Engineer: This site mixes lysines and arginines with exposed hydrophobic side chains, mostly on helices, so an antibody has to accommodate charge and nonpolar surface side by side. The target is pentatricopeptide repeat-containing protein At5g10690-like isoform X2 from Lolium perenne, possibly just one domain of it.

Target sequence: MRRANALVAHFRQVLYEGQSVLLYNLLMKGYIKSNFPLGALTVKDEILRQGLKPDRLTYNTIIFACVKSEEIEKAFQFLKDMKEEAKRDGNPELLPDAVTYTTLLKLLKHVAGFRK

Starting antibody Fv: VH: QVQLTESGPGLVAPSQSLSITCTVSGFSLTSDSVHWVRQPPGKGLEWLVVIFADGGTNYNSALKSRLSISKDNSKSQVFLKMNSLQTDDTAMYYCARDDVMDYWGQGTTLTVSS VL: DIELTQSPATLSVTPGDSVSLSCRASQSVQIYLHWYQQKSHESPRLLIKYAMMLESGIPSRFSGSGSGTDFTLSINSVETEDFGMYFCQQDLGLRDTFGGGTKLEIK

Predicted structure:
Amino acid sequence: MRRANALVAHFRQVLYEGQSVLLYNLLMKGYIKSNFPLGALTVKDEILRQGLKPDRLTYNTIIFACVKSEEIEKAFQFLKDMKEEAKRDGNPELLPDAVTYTTLLKLLKHVAGFRK
Amino acid sequence: QVQLTESGPGLVAPSQSLSITCTVSGFSLTSDSVHWVRQPPGKGLEWLVVIFADGGTNYNSALKSRLSISKDNSKSQVFLKMNSLQTDDTAMYYCARDDVMDYWGQGTTLTVSS
Amino acid sequence: DIELTQSPATLSVTPGDSVSLSCRASQSVQIYLHWYQQKSHESPRLLIKYAMMLESGIPSRFSGSGSGTDFTLSINSVETEDFGMYFCQQDLGLRDTFGGGTKLEIK
């Protein structure tokens, strides 16, 4: 709790100096590293409110947070959002990559092994 | 209960335009995408187009100049238009939900014949 | 666009046989490959999503395997209701594509 709050305070100060998706991605990683991955789930909405576009790292990070939180349906929903945005915009740089795949392997093994 | 139902004209002459409607229930067009897929008689499936929840679209590149998709979220309807029809556009036309296509309509037949 | 090649085009079997259907992609689709069944005069039905996930309500005699470019749909002990067409589909690329299909027919 305290280390997560201190990390958030540091990133807030950096965010006032720059308005980039990179800084929000660092904030998301901070939530995950401090064992509060659910905090990362709200950061995508803040990226959008700031007029920024999520990138591949944003999606990979939030999908990882969902997997760590056992939020399986949310993980698949963010994967769906990632692919749809790439296709809608004609942007291959937003398509799922090897990091996306590696993150989802845990999810696929979980679903295949425990769907009963 | 998720349902999709296609409706269209059945028979049209070459060079005319197709207009077909997919009516959906059990889900919202503001939450899920809808795809159109066609199947010529005795042949395989060809993906045509998707309309996403936010209204964005993505078209089969070979057909893009002839295709148009739109929707009315309040009526739960998706509209496909295709111009300059030829006899090889004769097919069953399906709508399907989402990128994995977990629900399909029953299809509507289009015959293009002089 | 990513091409999907299905083989064989036709597979003639007796109920009780076990079969494997192949789908090969022209470039990696990772795990974003799905399998559909289409019986005569019916709409396609989703069987397997993400290469290996069995869709709810699909019999356990169906299974999927593979990743990248080579994928297999397996049917353990074919039943009479399994005859029909089988299609693979990818949704990793910017545009979706389907394979040409494999017809499973009674011998």

How do the two fit together?

Analyst: All structures and effects on binding here are computed, not measured. Numbering is sequential along each chain; antibody residues are marked VH or VL, and unmarked ones belong to the target. VH D32 and VH D98 form salt bridges with K80, VH D99 and VL D91 with K83, VL D96 with K87, and VH D54 with R88. The VL loops cover the nonpolar surface, including F76, L79, P96, Y101, L104 and L108.

Engineer: Each step is compared with the parent sequence, the best design so far. What does VH F52L/VL D96T do?

Analyst: It is predicted to be very harmful. In CDR-H2, VH F52 lies against E84, K87 and R88, while VL D96 in CDR-L3 pairs with K87. The variant yields no reliable complex. Losing the ring, the charge or both could be responsible.

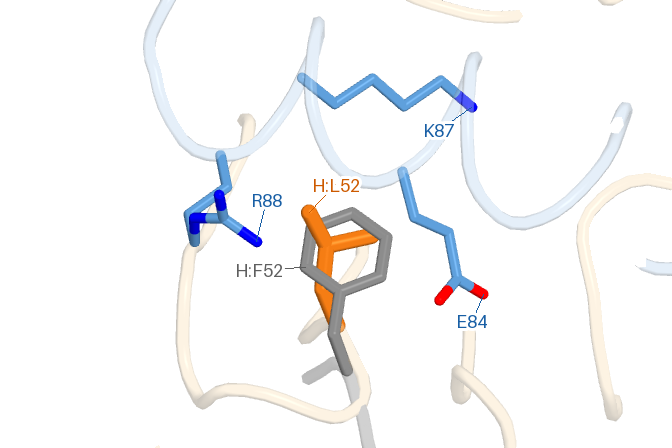
VH F52L beside E84, K87 and R88, with the old side chain in gray, the new one in orange and target residues in blue. Dashes in these pictures mark polar contacts in a single prediction; some don't hold up in repeat predictions, and the text doesn't count them.

Engineer: What about VL E55Q?

Analyst: Predicted affinity is essentially unchanged. This CDR-L2 position makes no lasting target contact as either acid or amide, so the parent sequence stays.

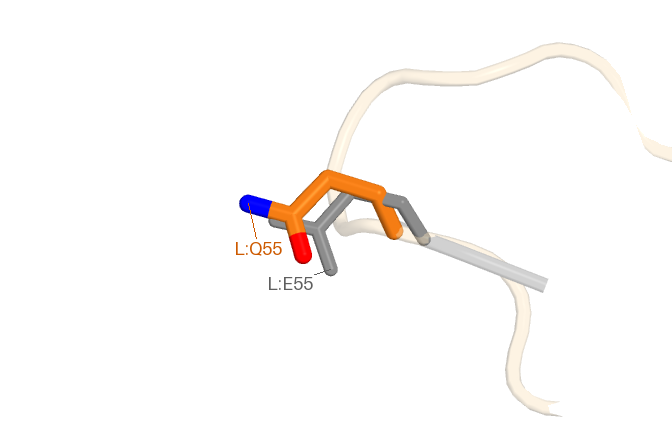
VL E55Q, with no target residue near enough to draw.

Engineer: And another acid turned amide, VL D91N?

Analyst: Predicted affinity rises. The aspartate in CDR-L3 has a salt bridge with K83 and a backbone hydrogen bond to K87. Asparagine keeps the latter and replaces the bridge with hydrogen bonds to K83, one involving backbone. With VH D99 already pairing with K83, a neutral partner may suit it better than a second acid. Although VL Q30 loses packing on D97 and VL Y50 on L79, this becomes the parent sequence.

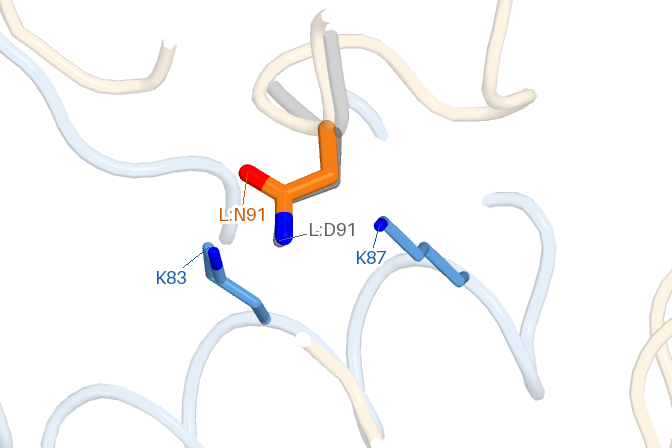
VL D91N with K83 and K87.

Engineer: What happens with VL G93A, in the same loop?

Analyst: It is predicted to be harmless, but no gain. Glycine grazes K87 and L95, alanine only K87, and neighboring VL L94 picks up packing on K87. The methyl group seems tolerated, but is not carried forward.

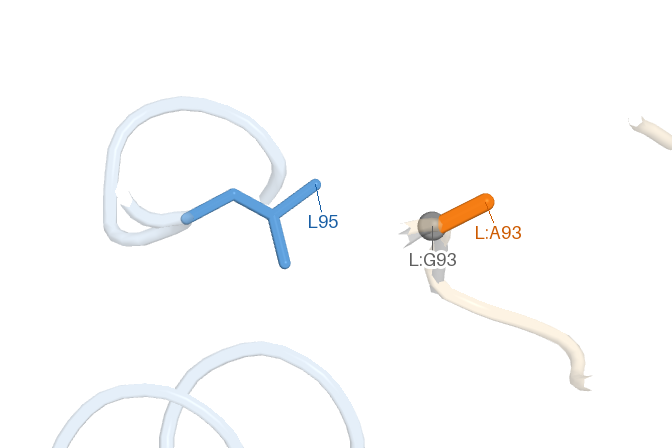
VL G93A near L95.

Engineer: How does VH D98E/VL L94I fare?

Analyst: The pair is predicted to diminish binding. The longer acid in CDR-H3 keeps the K80 salt bridge and adds packing there, while remaining near the like charge of E84. Isoleucine meets G90 and L95 as leucine does, and VH S31 gains a backbone hydrogen bond to K80. These contacts do not explain the decline.

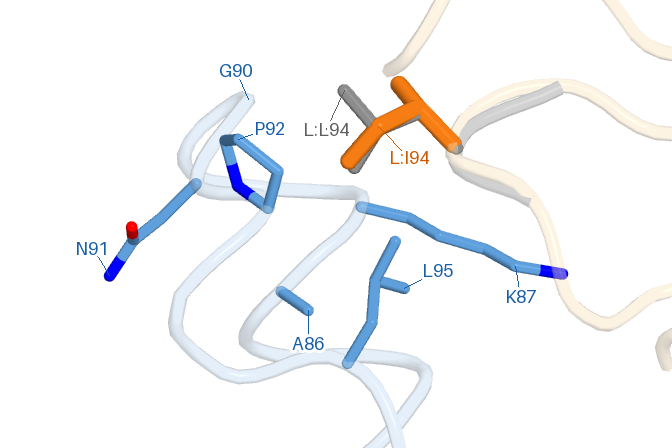
VL L94I beside the target stretch that includes G90, P92 and L95.

Engineer: What does VH S31R bring?

Analyst: Predicted affinity holds level. Serine and arginine alike only brush K80 from CDR-H1, though VH D98 gains packing on that lysine. The added charge finds no partner, and serine stays.

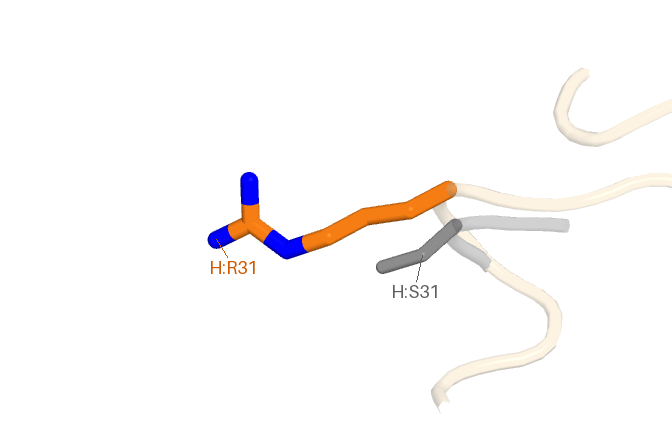
VH S31R, with no target residue within drawing range.

Engineer: Suppose we take VL M53I/N91D.

Analyst: Predicted affinity falls. In CDR-L2, isoleucine keeps methionine's contacts with L108 and V111 but misses F76. The restored aspartate bridges to K83, while VH D99 loses its own bridge and sits near E84, a like charge. That fits the earlier preference for VL N91, though the isoleucine may cost something too.

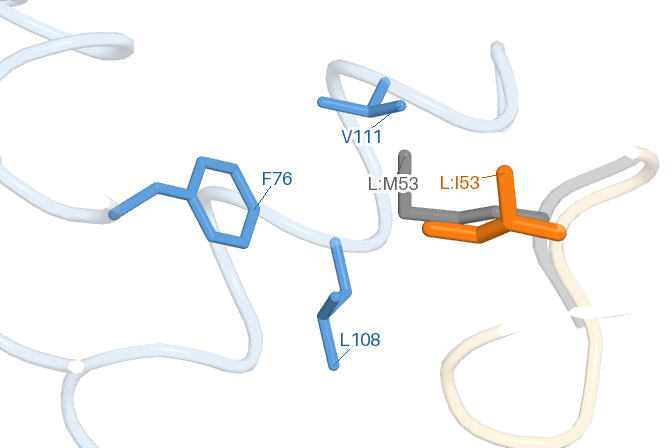
VL M53I with F76, L108 and V111.

Engineer: And VH D98G/VL N91R?

Analyst: This is predicted to be severely harmful, and no dependable pose emerges. Glycine removes an acid that pairs with K80, and arginine puts a bulky positive group where asparagine hydrogen-bonds to K83 and K87. Either could plausibly upset recognition of these lysines.

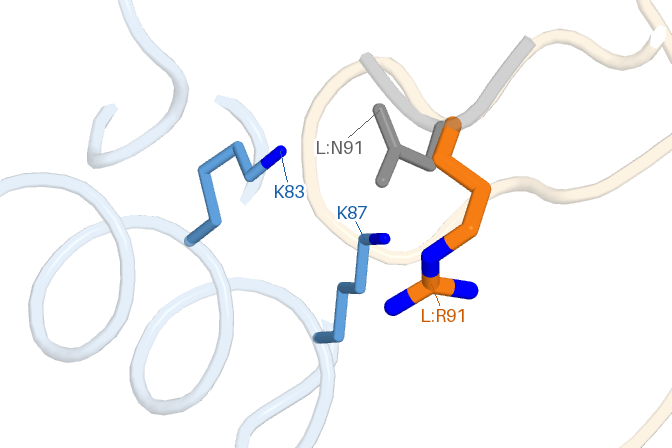
VL N91R laid onto the parent sequence's pose, with K83 and K87.

Engineer: What is the result for VH S33T/F52L?

Analyst: Predicted affinity falls sharply, leaving the binding geometry uncertain. VH S33 hardly reaches E84, whereas VH F52 rests on E84 and R88. Both variants containing VH F52L fare badly, suggesting that the flat ring matters against those long side chains, but neither isolates it.

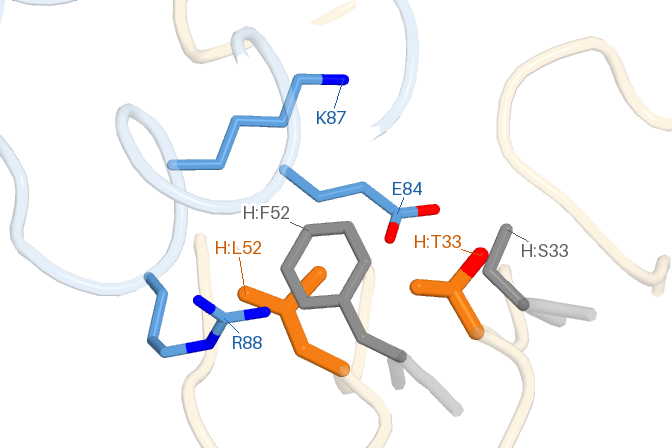
VH S33T/F52L with E84, K87 and R88.

Engineer: Does swapping isomers, VL L92I, make a difference?

Analyst: It is predicted to be harmful. Leucine packs against P96; isoleucine only skims K83, L95 and P96. Some packing appears elsewhere, but VH D99 loses its K83 salt bridge, VL N91 a hydrogen bond to K83, and VL Q30 its bond to the P96 backbone. Branching nearer the backbone probably unsettles this part of CDR-L3 and its neighbors.

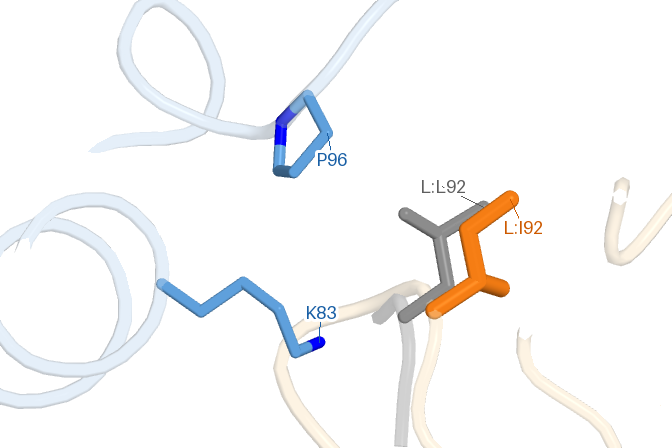
VL L92I beside K83 and P96.

Engineer: How about VL A51S?

Analyst: It is predicted to be harmless. Neither small side chain engages the target consistently from this spot in CDR-L2, and the parent sequence is retained.

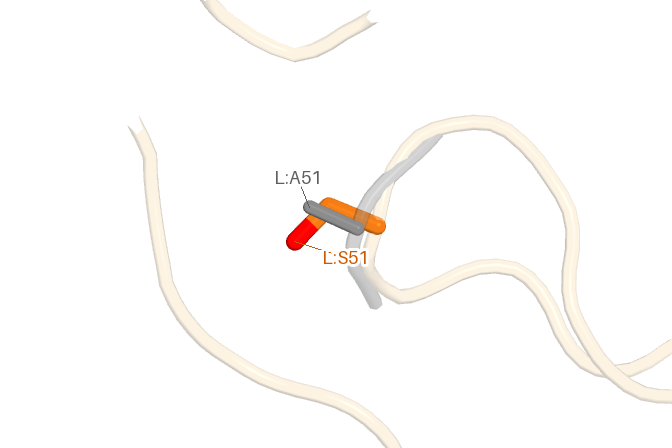
VL A51S, with no target residue close enough to show.

Engineer: What follows from VH N58Q/VL Y50M?

Analyst: Predicted affinity stays about the same. In CDR-H2, glutamine exchanges asparagine's packing on K87 for a hydrogen bond to its backbone. In CDR-L2, methionine meets L104 instead of tyrosine's F76 and L108, and VL S67 loses a hydrogen bond to Y101. Gains and losses may cancel; neither substitution is kept.

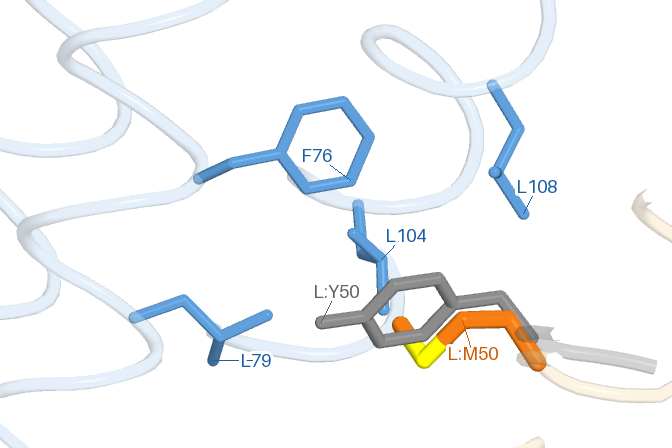
VL Y50M with F76, L79, L104 and L108.

Engineer: And VL L94E?

Analyst: This is predicted to diminish binding greatly. Leucine nestles against G90 and L95 in a target loop, while glutamate gives no trustworthy pose. Burying a charge against that surface is probably costly, even with lysines nearby.

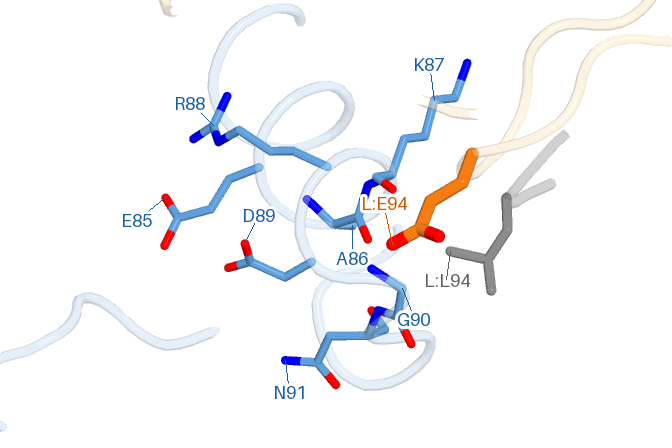
VL L94E laid onto the parent sequence's pose, near K87, D89 and G90.

Engineer: What does VL Y32T/L94V do?

Analyst: Predicted affinity falls. From CDR-L1, tyrosine spans L79, K83, P96 and L104; threonine contacts only Y101. Valine gives up G90 and L95 and just grazes K87. The antibody shifts, gaining some packing elsewhere but losing hydrogen bonds to P96 and Y101. Smaller side chains seem to underfill these spaces, though their separate costs are unknown.

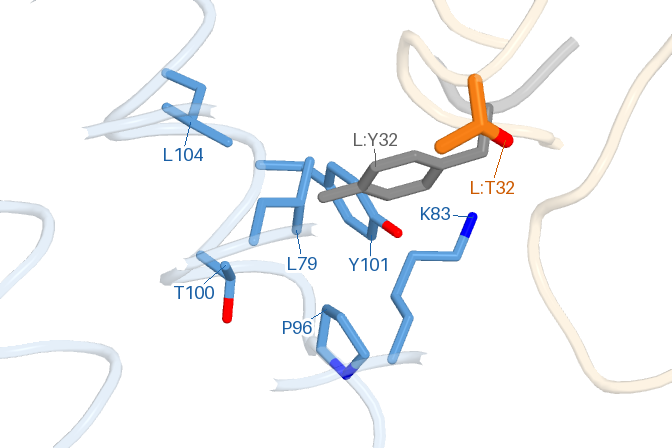
VL Y32T with L79, K83, P96, Y101 and L104.

Engineer: And VL Q30F/Y32F?

Analyst: The pair is predicted to boost binding and becomes the parent sequence. VL Q30 touches Y101 and hydrogen-bonds to the P96 backbone; phenylalanine drops that bond but covers D97, A98 and Y101. VL F32 keeps all of tyrosine's packing, suggesting the hydroxyl is dispensable. VL Y50 gains L104, while VL I31, VL M53 and VL S67 each lose a contact. Better nonpolar coverage may explain the gain, but neither substitution can be credited alone.

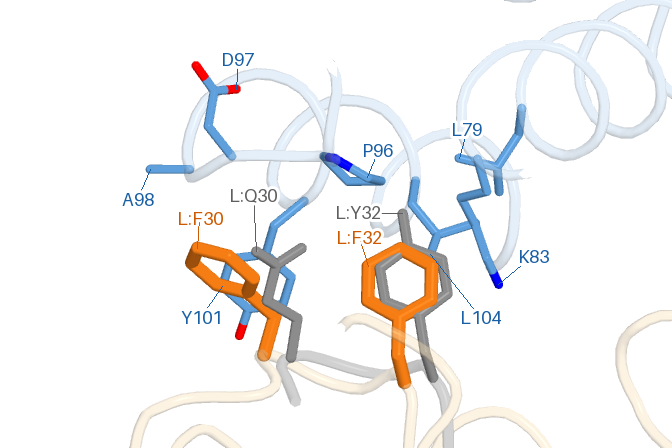
VL Q30F/Y32F with L79, K83, P96, D97, A98, Y101 and L104.

Engineer: Staying in CDR-L1, what about VL I31Y/F32D?

Analyst: Predicted affinity falls steeply. Tyrosine keeps isoleucine's Y101 contact and trades L104 for L105 and L108. Aspartate gains a salt bridge with K83 and a hydrogen bond to Y101, but abandons the ring's packing on L79, P96 and L104. VH N58 and VL N91 also lose backbone hydrogen bonds. The new ion pair probably cannot repay the lost hydrophobic cover, although the tyrosine may contribute to the drop.

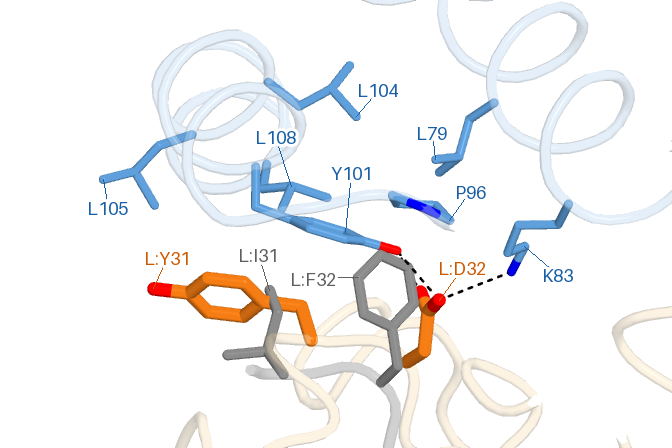
VL I31Y/F32D with L79, K83, P96, Y101, L104, L105 and L108.

Engineer: How does VL Y50P/N91G turn out?

Analyst: It is predicted to be very harmful. Proline keeps none of tyrosine's packing on F76, L104 and L108, and glycine retains only the backbone bond to K87, losing those to K83. VL F32 also leaves K83, while VL A51 gains L108. Both the nonpolar and polar contacts thin out, and these residues may alter loop shape too.

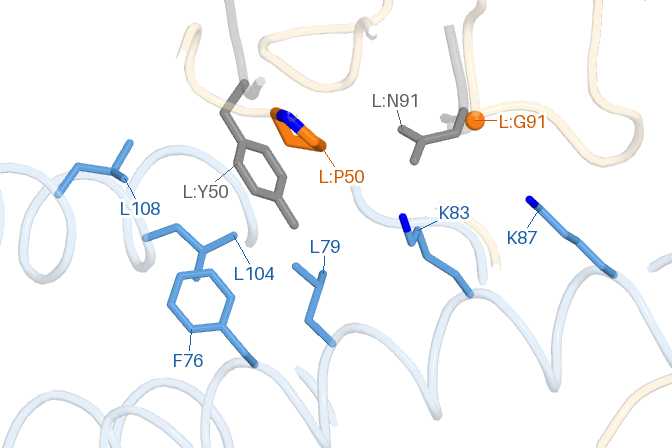
VL Y50P/N91G with F76, L79, K83, K87, L104 and L108.

Engineer: What about VH A53S/M101I?

Analyst: It is predicted to be helpful and is carried forward. Neither position, in CDR-H2 and CDR-H3 respectively, holds a steady target contact before or after. An effect on loop conformation is possible, but the contacts offer no explanation.

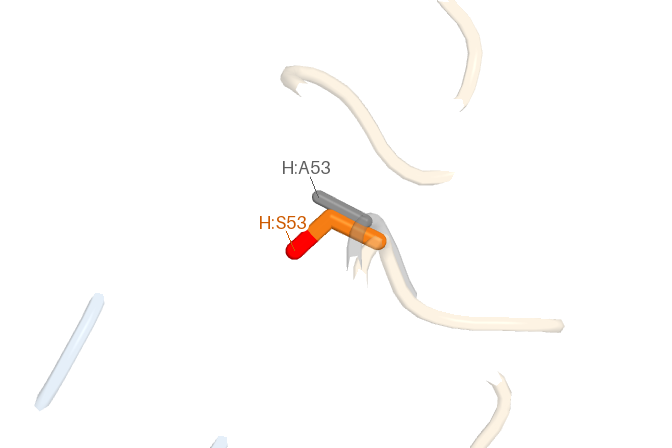
VH A53S, with no target residue near enough to appear.

Engineer: Which design comes out best overall?

Analyst: The one combining VH A53S/M101I with VL Q30F/Y32F/D91N. Its interface is confidently modelled, and its predicted binding is far better than the starting design's.

Final sequence: VH: QVQLTESGPGLVAPSQSLSITCTVSGFSLTSDSVHWVRQPPGKGLEWLVVIFSDGGTNYNSALKSRLSISKDNSKSQVFLKMNSLQTDDTAMYYCARDDVIDYWGQGTTLTVSS VL: DIELTQSPATLSVTPGDSVSLSCRASQSVFIFLHWYQQKSHESPRLLIKYAMMLESGIPSRFSGSGSGTDFTLSINSVETEDFGMYFCQQNLGLRDTFGGGTKLEIK

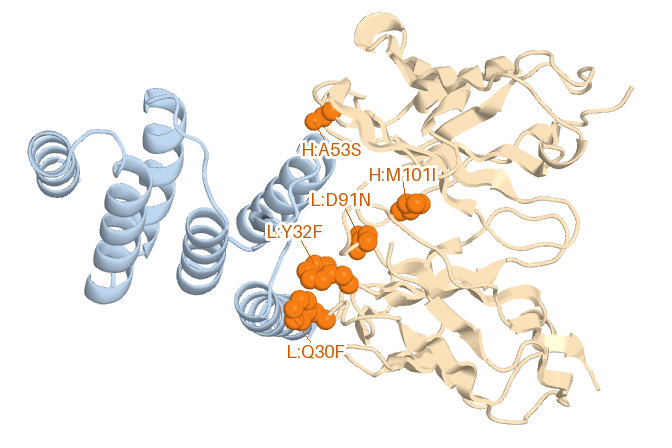
The final complex, with the target pale blue, the antibody pale orange and side chains that differ from the start as orange spheres.

Engineer: So what does this target want from a binder?

Analyst: The predictions favor acids around its basic residues: VH D32 and VH D98 at K80, VH D99 at K83 and K87, VL D96 at K87, and VH D54 at R88, though not all are individually tested. Among them, they favor neutral, hydrogen-bonding VL N91 over another acid, and probably the ring of VH F52.

On the nonpolar side, they favor aromatic VL F30 and VL F32 over the surface around P96, Y101 and L104, supported by VL I31 and a sizable hydrophobic side chain at VL 50. Leucine suits VL 92 against P96 and VL 94 against the G90 to L95 loop.

The clearest things to avoid are glutamate at VL 94 and isoleucine at VL 92. Paired substitutions also argue against small or charged residues at VL 32, proline at VL 50, and arginine or glycine at VL 91. An extra salt bridge is not automatically a predicted gain here, especially where it displaces hydrophobic packing.